The starting design was a 65-residue minibinder against bacterial ribonuclease HII.

Target sequence: MRTKFDRSLLPPAPNLAFEQALWHQGILRVAGLDEAGRGALAGPVYAAGVILPMGSDGLAEALAGVRDSKQLTPRQREQLTPIIQMRALAWSVGWAEASEIDEQGIALASRLAFCRALEGLRMPAEHLLLDYFRLPEVELAQTALVKGDQRSLSIACASILAKTARDAFMRAEEAYFPGYGFAQNKGYGTAKHRAALDALGPCPLHRRSFNWAG

Starting binder sequence: MEELSEEELRELAEAFGLRVIFDGDRVYFAPADAESASEAQRFFGRSFLFLIPAIHRYLRRRRER

Backbone model:
Amino acid sequence: MRTKFDRSLLPPAPNLAFEQALWHQGILRVAGLDEAGRGALAGPVYAAGVILPMGSDGLAEALAGVRDSKQLTPRQREQLTPIIQMRALAWSVGWAEASEIDEQGIALASRLAFCRALEGLRMPAEHLLLDYFRLPEVELAQTALVKGDQRSLSIACASILAKTARDAFMRAEEAYFPGYGFAQNKGYGTAKHRAALDALGPCPLHRRSFNWAG
Amino acid sequence: MEELSEEELRELAEAFGLRVIFDGDRVYFAPADAESASEAQRFFGRSFLFLIPAIHRYLRRRRER
């Protein structure tokens, strides 16, 4: 059982070391997966999957700016998104709704979002790279990496797609559920969002199973 | 809030030079000459910020019957 991660294992930026090891074993369709929105008070949890190509000229250079999505500005993520999509062999997003989170709990709903992203890939994955945990529902070989989004380029790319997709969704939902600040807070529990909840009550996007003092 | 129909989703895709492909419970946008969902994925690019929310709303409404 792991107790503490050795931070000396973190590279300066995510790279292809894990993917290359699998490629050298003849495992070509390696999917990195990641999620966004697990901790929000409102909105879906999103997941994304990315398969990067072996032997693609200039791939590491084209993706040199890729970091864990939380280390990037929204503009940086939006600029990298088309590059990731052009260079990937496959990518997909999937999600689980606030109602599904309420019905099944965040852990199962998150895994559902991951499974949906995996199912949406245009080619079948042979091996999964995941940040920290595994998907017990999936029969494929899986490598769970502590801080995987800081180590695996595929996971980091997935983190950017998941975050960018979820942020775009929450921004669009502002027009339908005004007053909570979704365009800015993306459903996270800022002081402004909690004040709006007190004044307006929850809307259909709110995760009613989460404790926000209700 | 307005429900997105299949025709509205097609119109949105056409505004970006794309066509929509319905594949069971999945929706993809693709170049007008694409034959399959696998071709579609390469062309979300710059339209990603606009089309993912639209796809999401369409699918959510369809499931809420």

The binder rested mainly on its third helix. Its F48 sat among target T81, W91, V93, T164 and A165, while its H56 hydrogen-bonded to target Y46, W95 and E97. Outside that helix, binder Q41 and F44 met target W91, and binder R26 paired with target E119. All structures and effects on binding described here were computational predictions, not measurements.

Each candidate was made from the reference, the best design up to that point, and compared with it. All mutations were in the binder.

## Candidate 1: F44H and L59F

F44H replaced a loop residue lying against target W91, and L59F a third-helix residue touching target W95. The resulting binder was predicted to bind less avidly than the reference. It could not be placed reliably on the target, so no contacts were available to explain the loss.

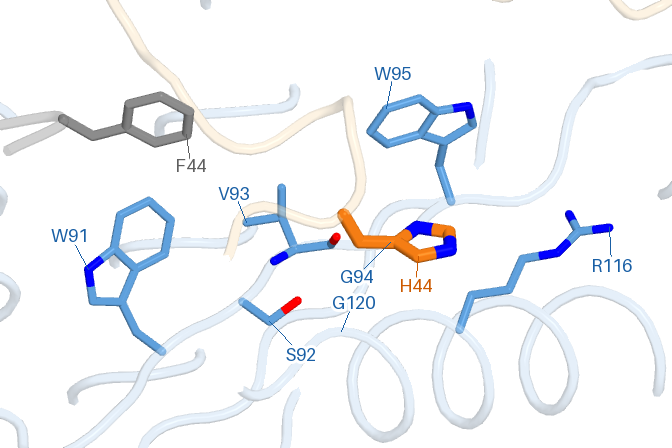
F44H overlaid on the reference pose near target W91, V93 and W95, with the old side chain gray, the new one orange and target residues blue. Here and below, any dashes link polar atoms that lie close in one sampled model; only those that persist from model to model count as bonds in the text.

## Candidate 2: L49K and P53Q

Both mutations fell in the third helix, where L49 had touched target E78 and P53 had met target A168, F169 and A172. The pair rendered the binder less potent in the prediction. Its pose was uncertain, though polar glutamine may have suited that nonpolar patch poorly.

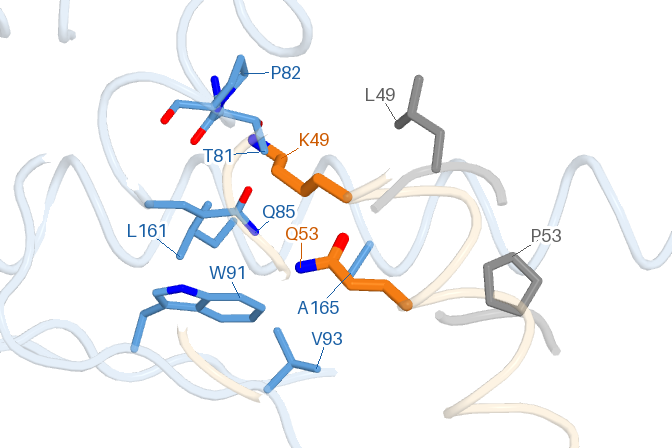
L49K and P53Q overlaid on the reference pose, with target T81, Q85, W91 and A165.

## Candidate 3: R26H and F48M

R26H removed the second strand's salt bridge to target E119, and F48M replaced the ring nestled beside target W91 and V93. Modelled target engagement was reduced. No dependable pose emerged; losing the ring was a plausible cause, but the two mutations were not separated.

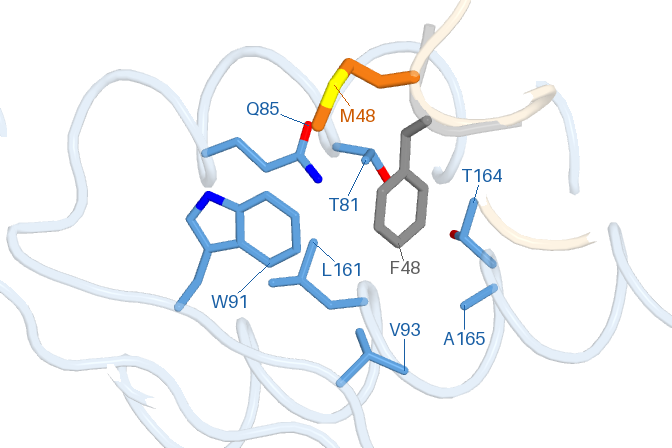
F48M among target T81, W91, V93, T164 and A165.

## Candidate 4: M1R and H56N

M1R altered the terminal residue touching target Y176. H56N replaced a histidine that combined hydrogen bonding with packing around target Y46, W95 and E97. The predicted outcome was a loss of affinity. The binder's position was unresolved, but asparagine may have been too small to fill both of histidine's roles.

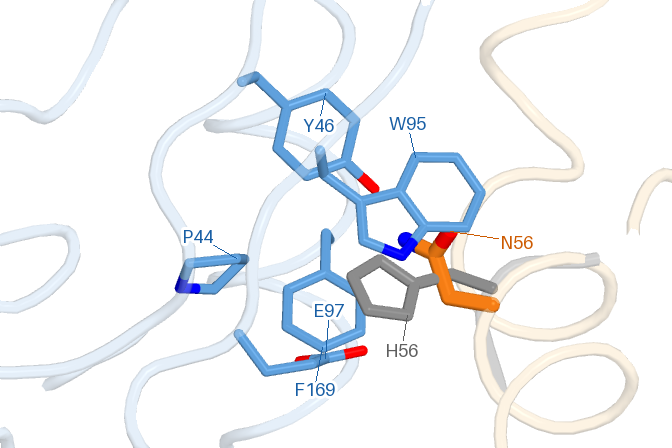
H56N overlaid on the reference pose near target Y46, W95, E97 and F169.

## Candidate 5: R26H, F29L and P31L

All three mutations lay in the second strand, where R26 had bonded to target E119 and neither F29 nor P31 had a stable partner. The set amounted to a large upgrade in predicted binding and became the reference.

The contacts did not explain it: none of the new residues held the target steadily, and binder Q41 lost interactions with target W91 and G120. Proline lacks a backbone NH and fits strands poorly, so its removal may have helped, although no mutation could be credited alone.

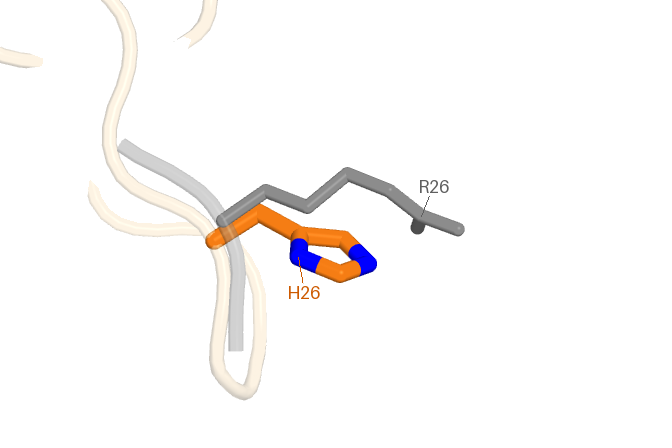
R26H with the old binder overlaid on the new pose and no target residue close enough to draw.

## Candidate 6: L4Y, V20I and F48M

Binder L4 had grazed target Q85 and W91, V20 in the first strand had no lasting contact, and F48 occupied the pocket beside target V93. With L4Y, V20I and F48M, the binder was expected to bind far less avidly. It had no trustworthy pose. Suspicion again fell on F48M, without isolating it.

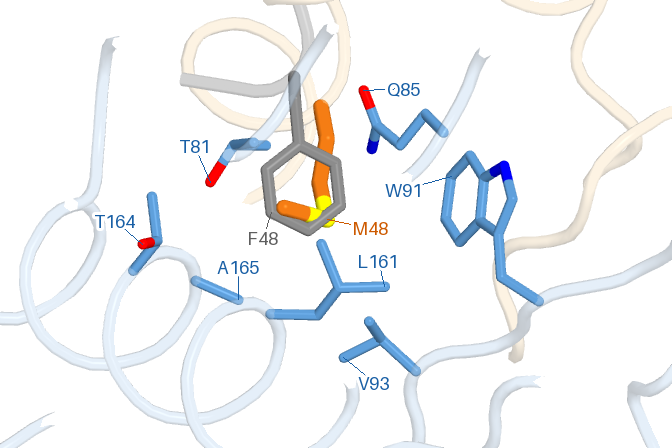
F48M with target T81, Q85, W91, V93 and L161.

## Candidate 7: E11K and L49F

E11K reversed a first-helix charge at the edge of target R122, and L49F enlarged the residue against target E78. Together they rendered the modelled binder less potent. The pose shifted, leaving K11 without a partner and F49 only brushing target A168 and R171. Binder Y28 reached target G120, but P53 left target A168 and F169. The larger ring apparently found little to grip.

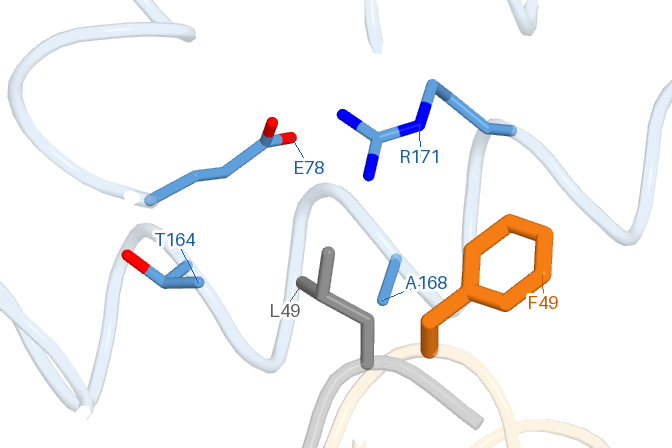
L49F near target E78, T164, A168 and R171.

## Candidate 8: Y28T

Y28T shortened a second-strand residue that had no consistent target contact. Computed engagement was comparable to the reference, and the mutation was not kept. In a shifted pose, binder T28 and H26 met target R116, L18 met target W91, and I21 met target G120. Packing lost at binder L49 and P53 may have offset these gains.

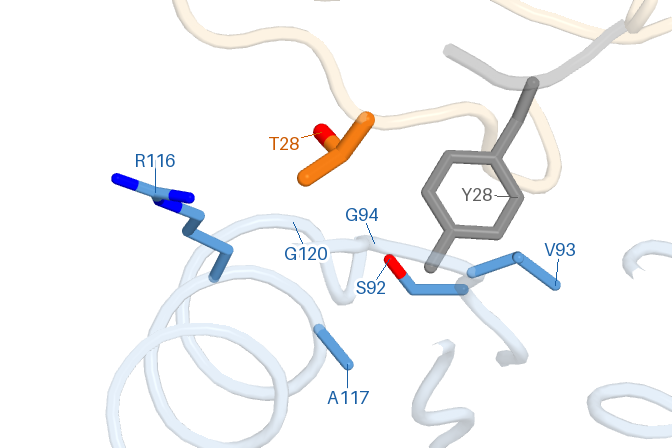
Y28T near target V93, R116 and G120, with the old binder overlaid on the new pose.

## Candidate 9: F16Y and S38E

F16Y added a hydroxyl to a first-helix ring resting on target V93 and W95, and S38E charged a second-helix position that by then had no steady partner. The prediction was a loss of affinity. The binder moved, neither new residue engaged, and binder D23 approached target E119. That repulsion, or the cost of burying a hydroxyl, could have contributed.

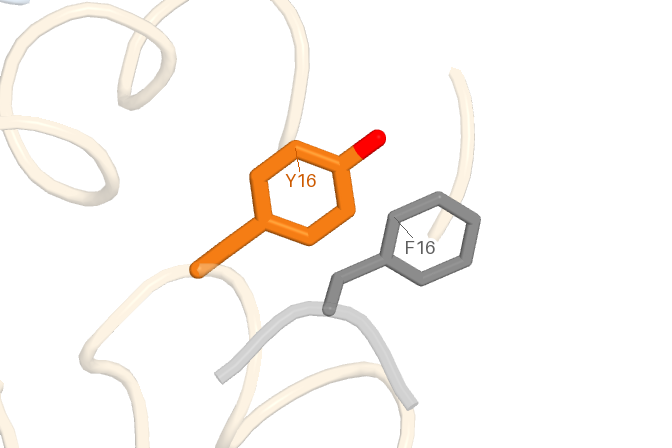
F16Y with the old binder overlaid on the new pose and no target residue within drawing range.

## Candidate 10: Y28T and A30G

Y28T returned with A30G, at two second-strand positions lacking stable contacts. The pair counted as an upgrade to predicted binding and was carried forward.

T28 hydrogen-bonded to the backbone of target R116 and touched target G120, while G30 skimmed target W91, S92 and G120. As the pose shifted, binder L18 reached target W91 and R19 bonded to the backbone of target G120 and L121, although L49 and P53 lost packing. Since Y28T alone had been neutral, A30G appeared to make the difference, at least alongside threonine, perhaps by letting the strand lie closer.

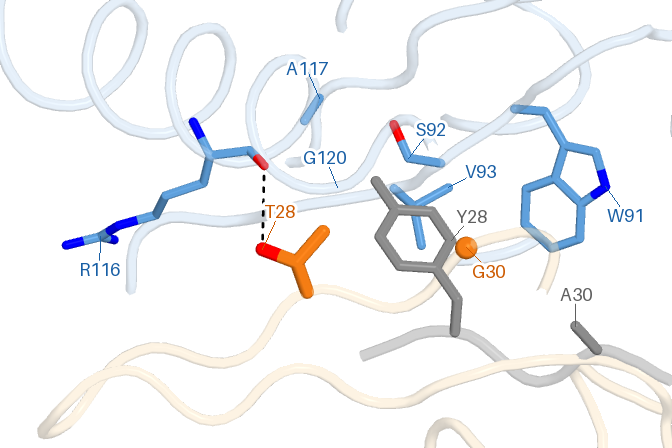
Y28T and A30G near target W91, S92, R116 and G120, with the old binder overlaid on the new pose.

## Candidate 11: V27A, F44W and L49R

Binder V27 had lain against target W95, F44 against target P82, Q85 and M86, and L49 just within reach of target A168. The binder with V27A, F44W and L49R was predicted to bind far less avidly. No reliable pose was found, leaving lost packing at 27, crowding at 44 and the charge at 49 all possible causes.

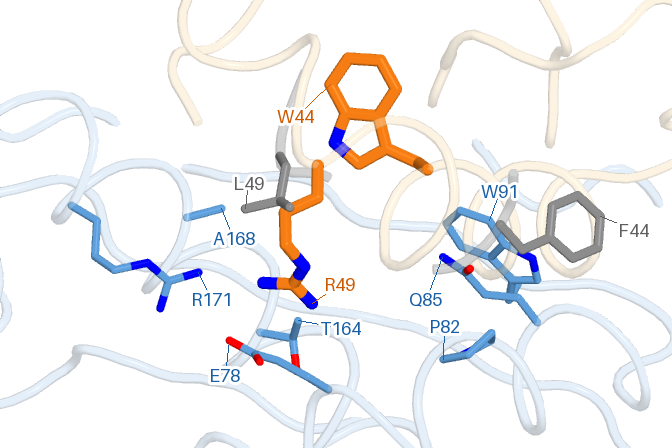
F44W and L49R overlaid on the reference pose near target P82, Q85, A168 and R171.

## Candidate 12: Q41K

Q41K put a charge on the second-helix residue touching target M86. It rendered the binder neither more nor less potent in the prediction and was not adopted. Lysine kept the contact, probably through its similar hydrocarbon stem, while binder R57 lost its salt bridge to target E173.

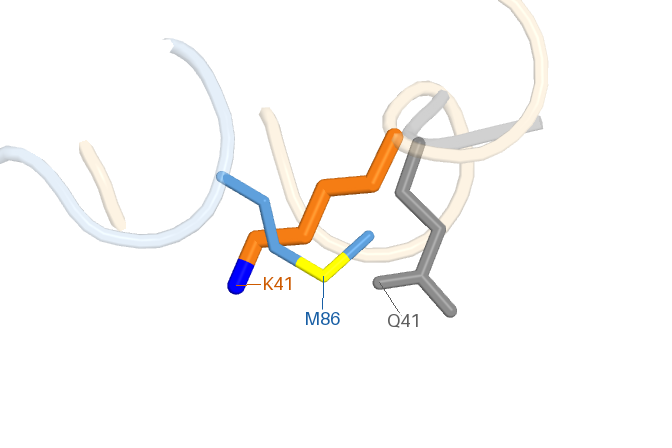
Q41K beside target M86.

## Candidate 13: E14R

E14R reversed a first-helix charge that had no regular target partner. Modelled engagement was about the same, and the reference stood. R14 also stayed free of the target, which likely explained the tolerance, though binder H26 lost a hydrogen bond to target R116.

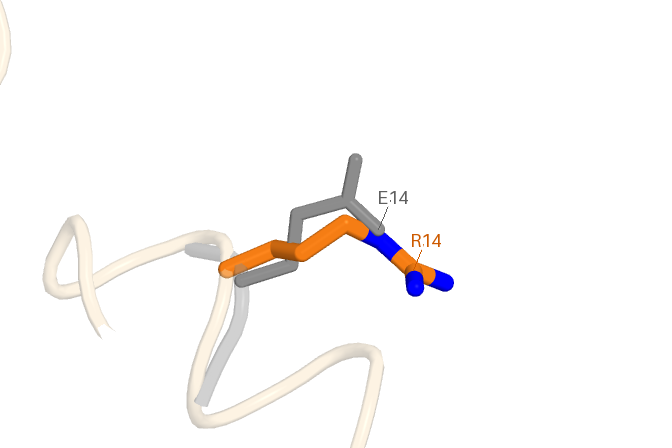
E14R, with no target residue near enough to show.

## Candidate 14: T28M and H56I

T28M replaced the threonine bonded to the backbone of target R116. H56I replaced the histidine that bonded to target Y46 and lay against target W95 and F169. The predicted outcome was a large loss of affinity, with no well-defined pose. Neither new side chain could be expected to preserve those hydrogen bonds, and the result echoed the loss in the candidate carrying H56N.

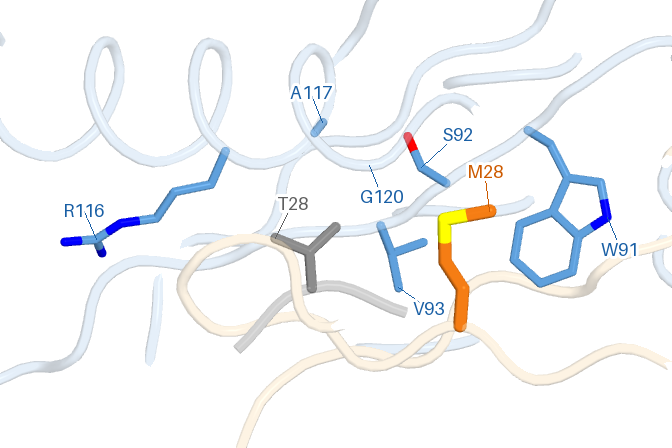
T28M overlaid on the reference pose near target S92, R116 and G120.

## Candidate 15: V27F and A32G

V27F enlarged the strand residue on target W95, and A32G trimmed a loop residue whose backbone bonded to target R122. This was a computed upgrade to binding, and both mutations entered the reference.

F27 kept the packing and added a backbone hydrogen bond to target W95, while G32 preserved the loop's bond. Binder H26 gained contacts with target W95 and E100, and D23 moved clear of target E119, although T28 lost its hold on the backbone of target R116 and on target G120. Aromatic packing on the tryptophan plausibly helped, but its share was not isolated.

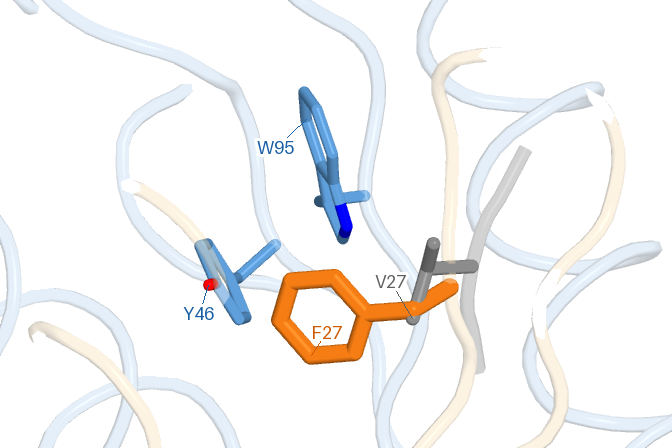
V27F beside target Y46 and W95.

## Candidate 16: H26R and F48L

H26R replaced a histidine hydrogen-bonded to target E100 and R116, and F48L removed the ring from the pocket between target W91 and A165. This binder was expected to bind far less avidly. R26 lay against the like-charged target R116, and L48 retained only target W91. Repulsion and an underfilled pocket probably both mattered.

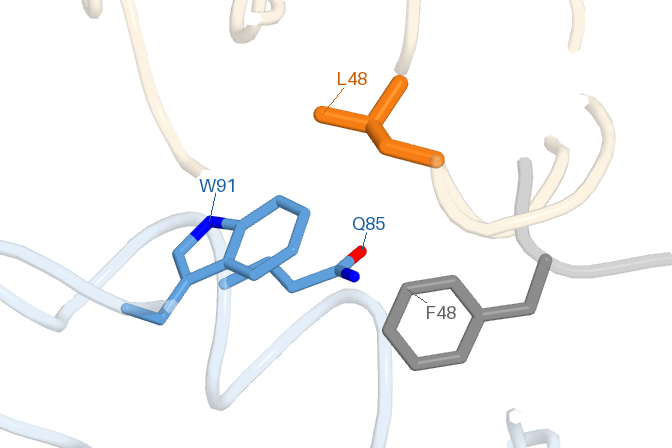
F48L near target Q85 and W91, with the old binder overlaid on the new pose.

## Candidate 17: P53V

P53V replaced the third-helix proline, which by then touched only target A172. It rendered the binder more potent in the prediction and was kept. Valine covered both target A168 and A172. Binder R60 took over from R57 against target Y176, and I52 lost contact with target F169. Better nonpolar coverage and a restored helical backbone NH were likely reasons for the gain.

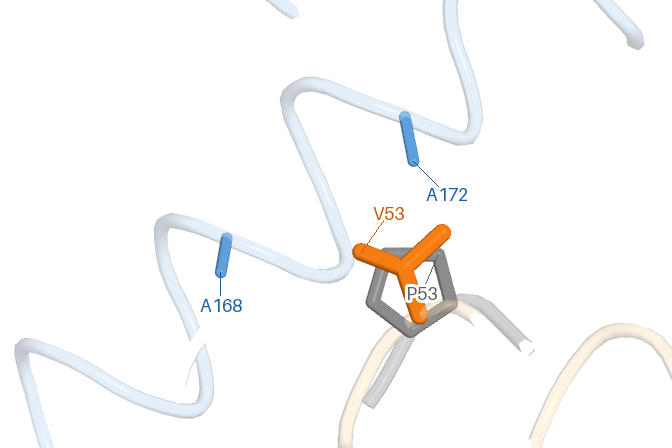
P53V against target A168 and A172.

## Candidate 18: F44W and F48M

F44W enlarged the ring on target P82, Q85 and M86, while F48M again changed the occupant of the pocket beside target W91. Predicted engagement was greatly reduced. W44 lost target P82, and M48 lost target T81, Q85 and V93. Binder L49 gained packing, but L29, Q41 and V53 all gave up contacts. Phenylalanine seemed the better fit at both sites, though the two effects could not be separated.

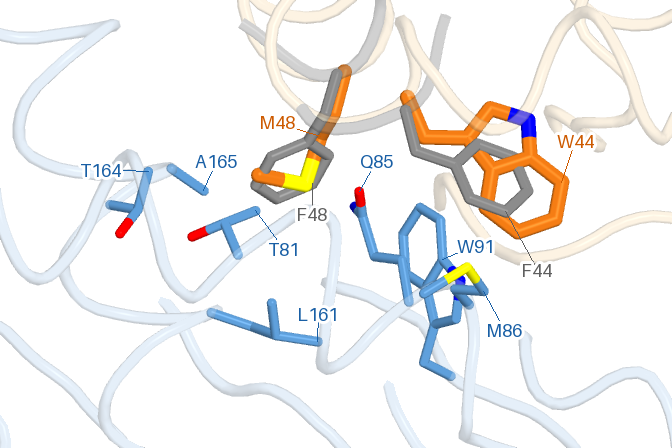
F48M and F44W among target T81, Q85, M86, W91 and A165.

## The best design and what the target favored

Candidate 17 was the best overall, with far better predicted binding than the start and a confidently modelled interface. It carried R26H, V27F, Y28T, F29L, A30G, P31L, A32G and P53V.

Final binder sequence: MEELSEEELRELAEAFGLRVIFDGDHFTLGLGDAESASEAQRFFGRSFLFLIVAIHRYLRRRRER

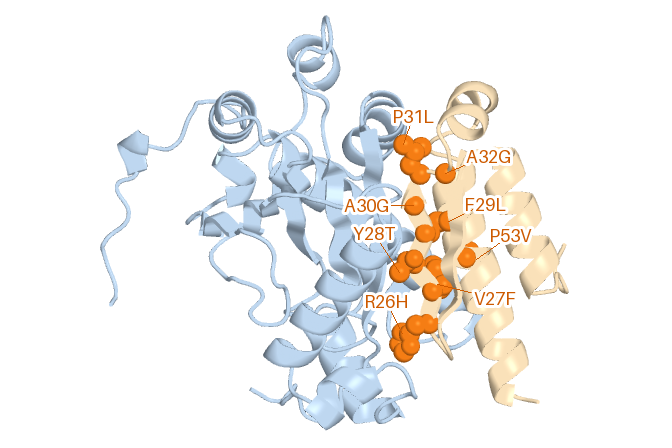
The final complex, with the target pale blue, the binder pale orange and side chains that differ from the start as orange spheres.

The predictions favored a binder that gripped with both a strand and a helix. In the strand, L29 and L31 paired backbone to backbone with target V93 and W91, with a small glycine between them. Aromatic F27 lay on target W95, and H26 hydrogen-bonded to target E100 and R116. Nearby, binder L18 covered target W91 and R19 held the backbone of target G120 and L121.

On the helical side, the preferred residues were phenylalanine at 48 in the pocket beside target W91, a small nonpolar valine at 53 over target A168 and A172, and histidine at 56 against target Y46. Loop residue F44 covered target P82, Q85 and M86, while binder R60 and R63 formed salt bridges with target E173 and E97.

Added positive charge at binder positions 14 and 41 brought no predicted benefit. The predictions argued against proline within the contacting helix or strand, arginine facing target R116, and replacing binder F44, F48 or H56. Apart from proline at 53, those warnings rested on candidates with several mutations at once.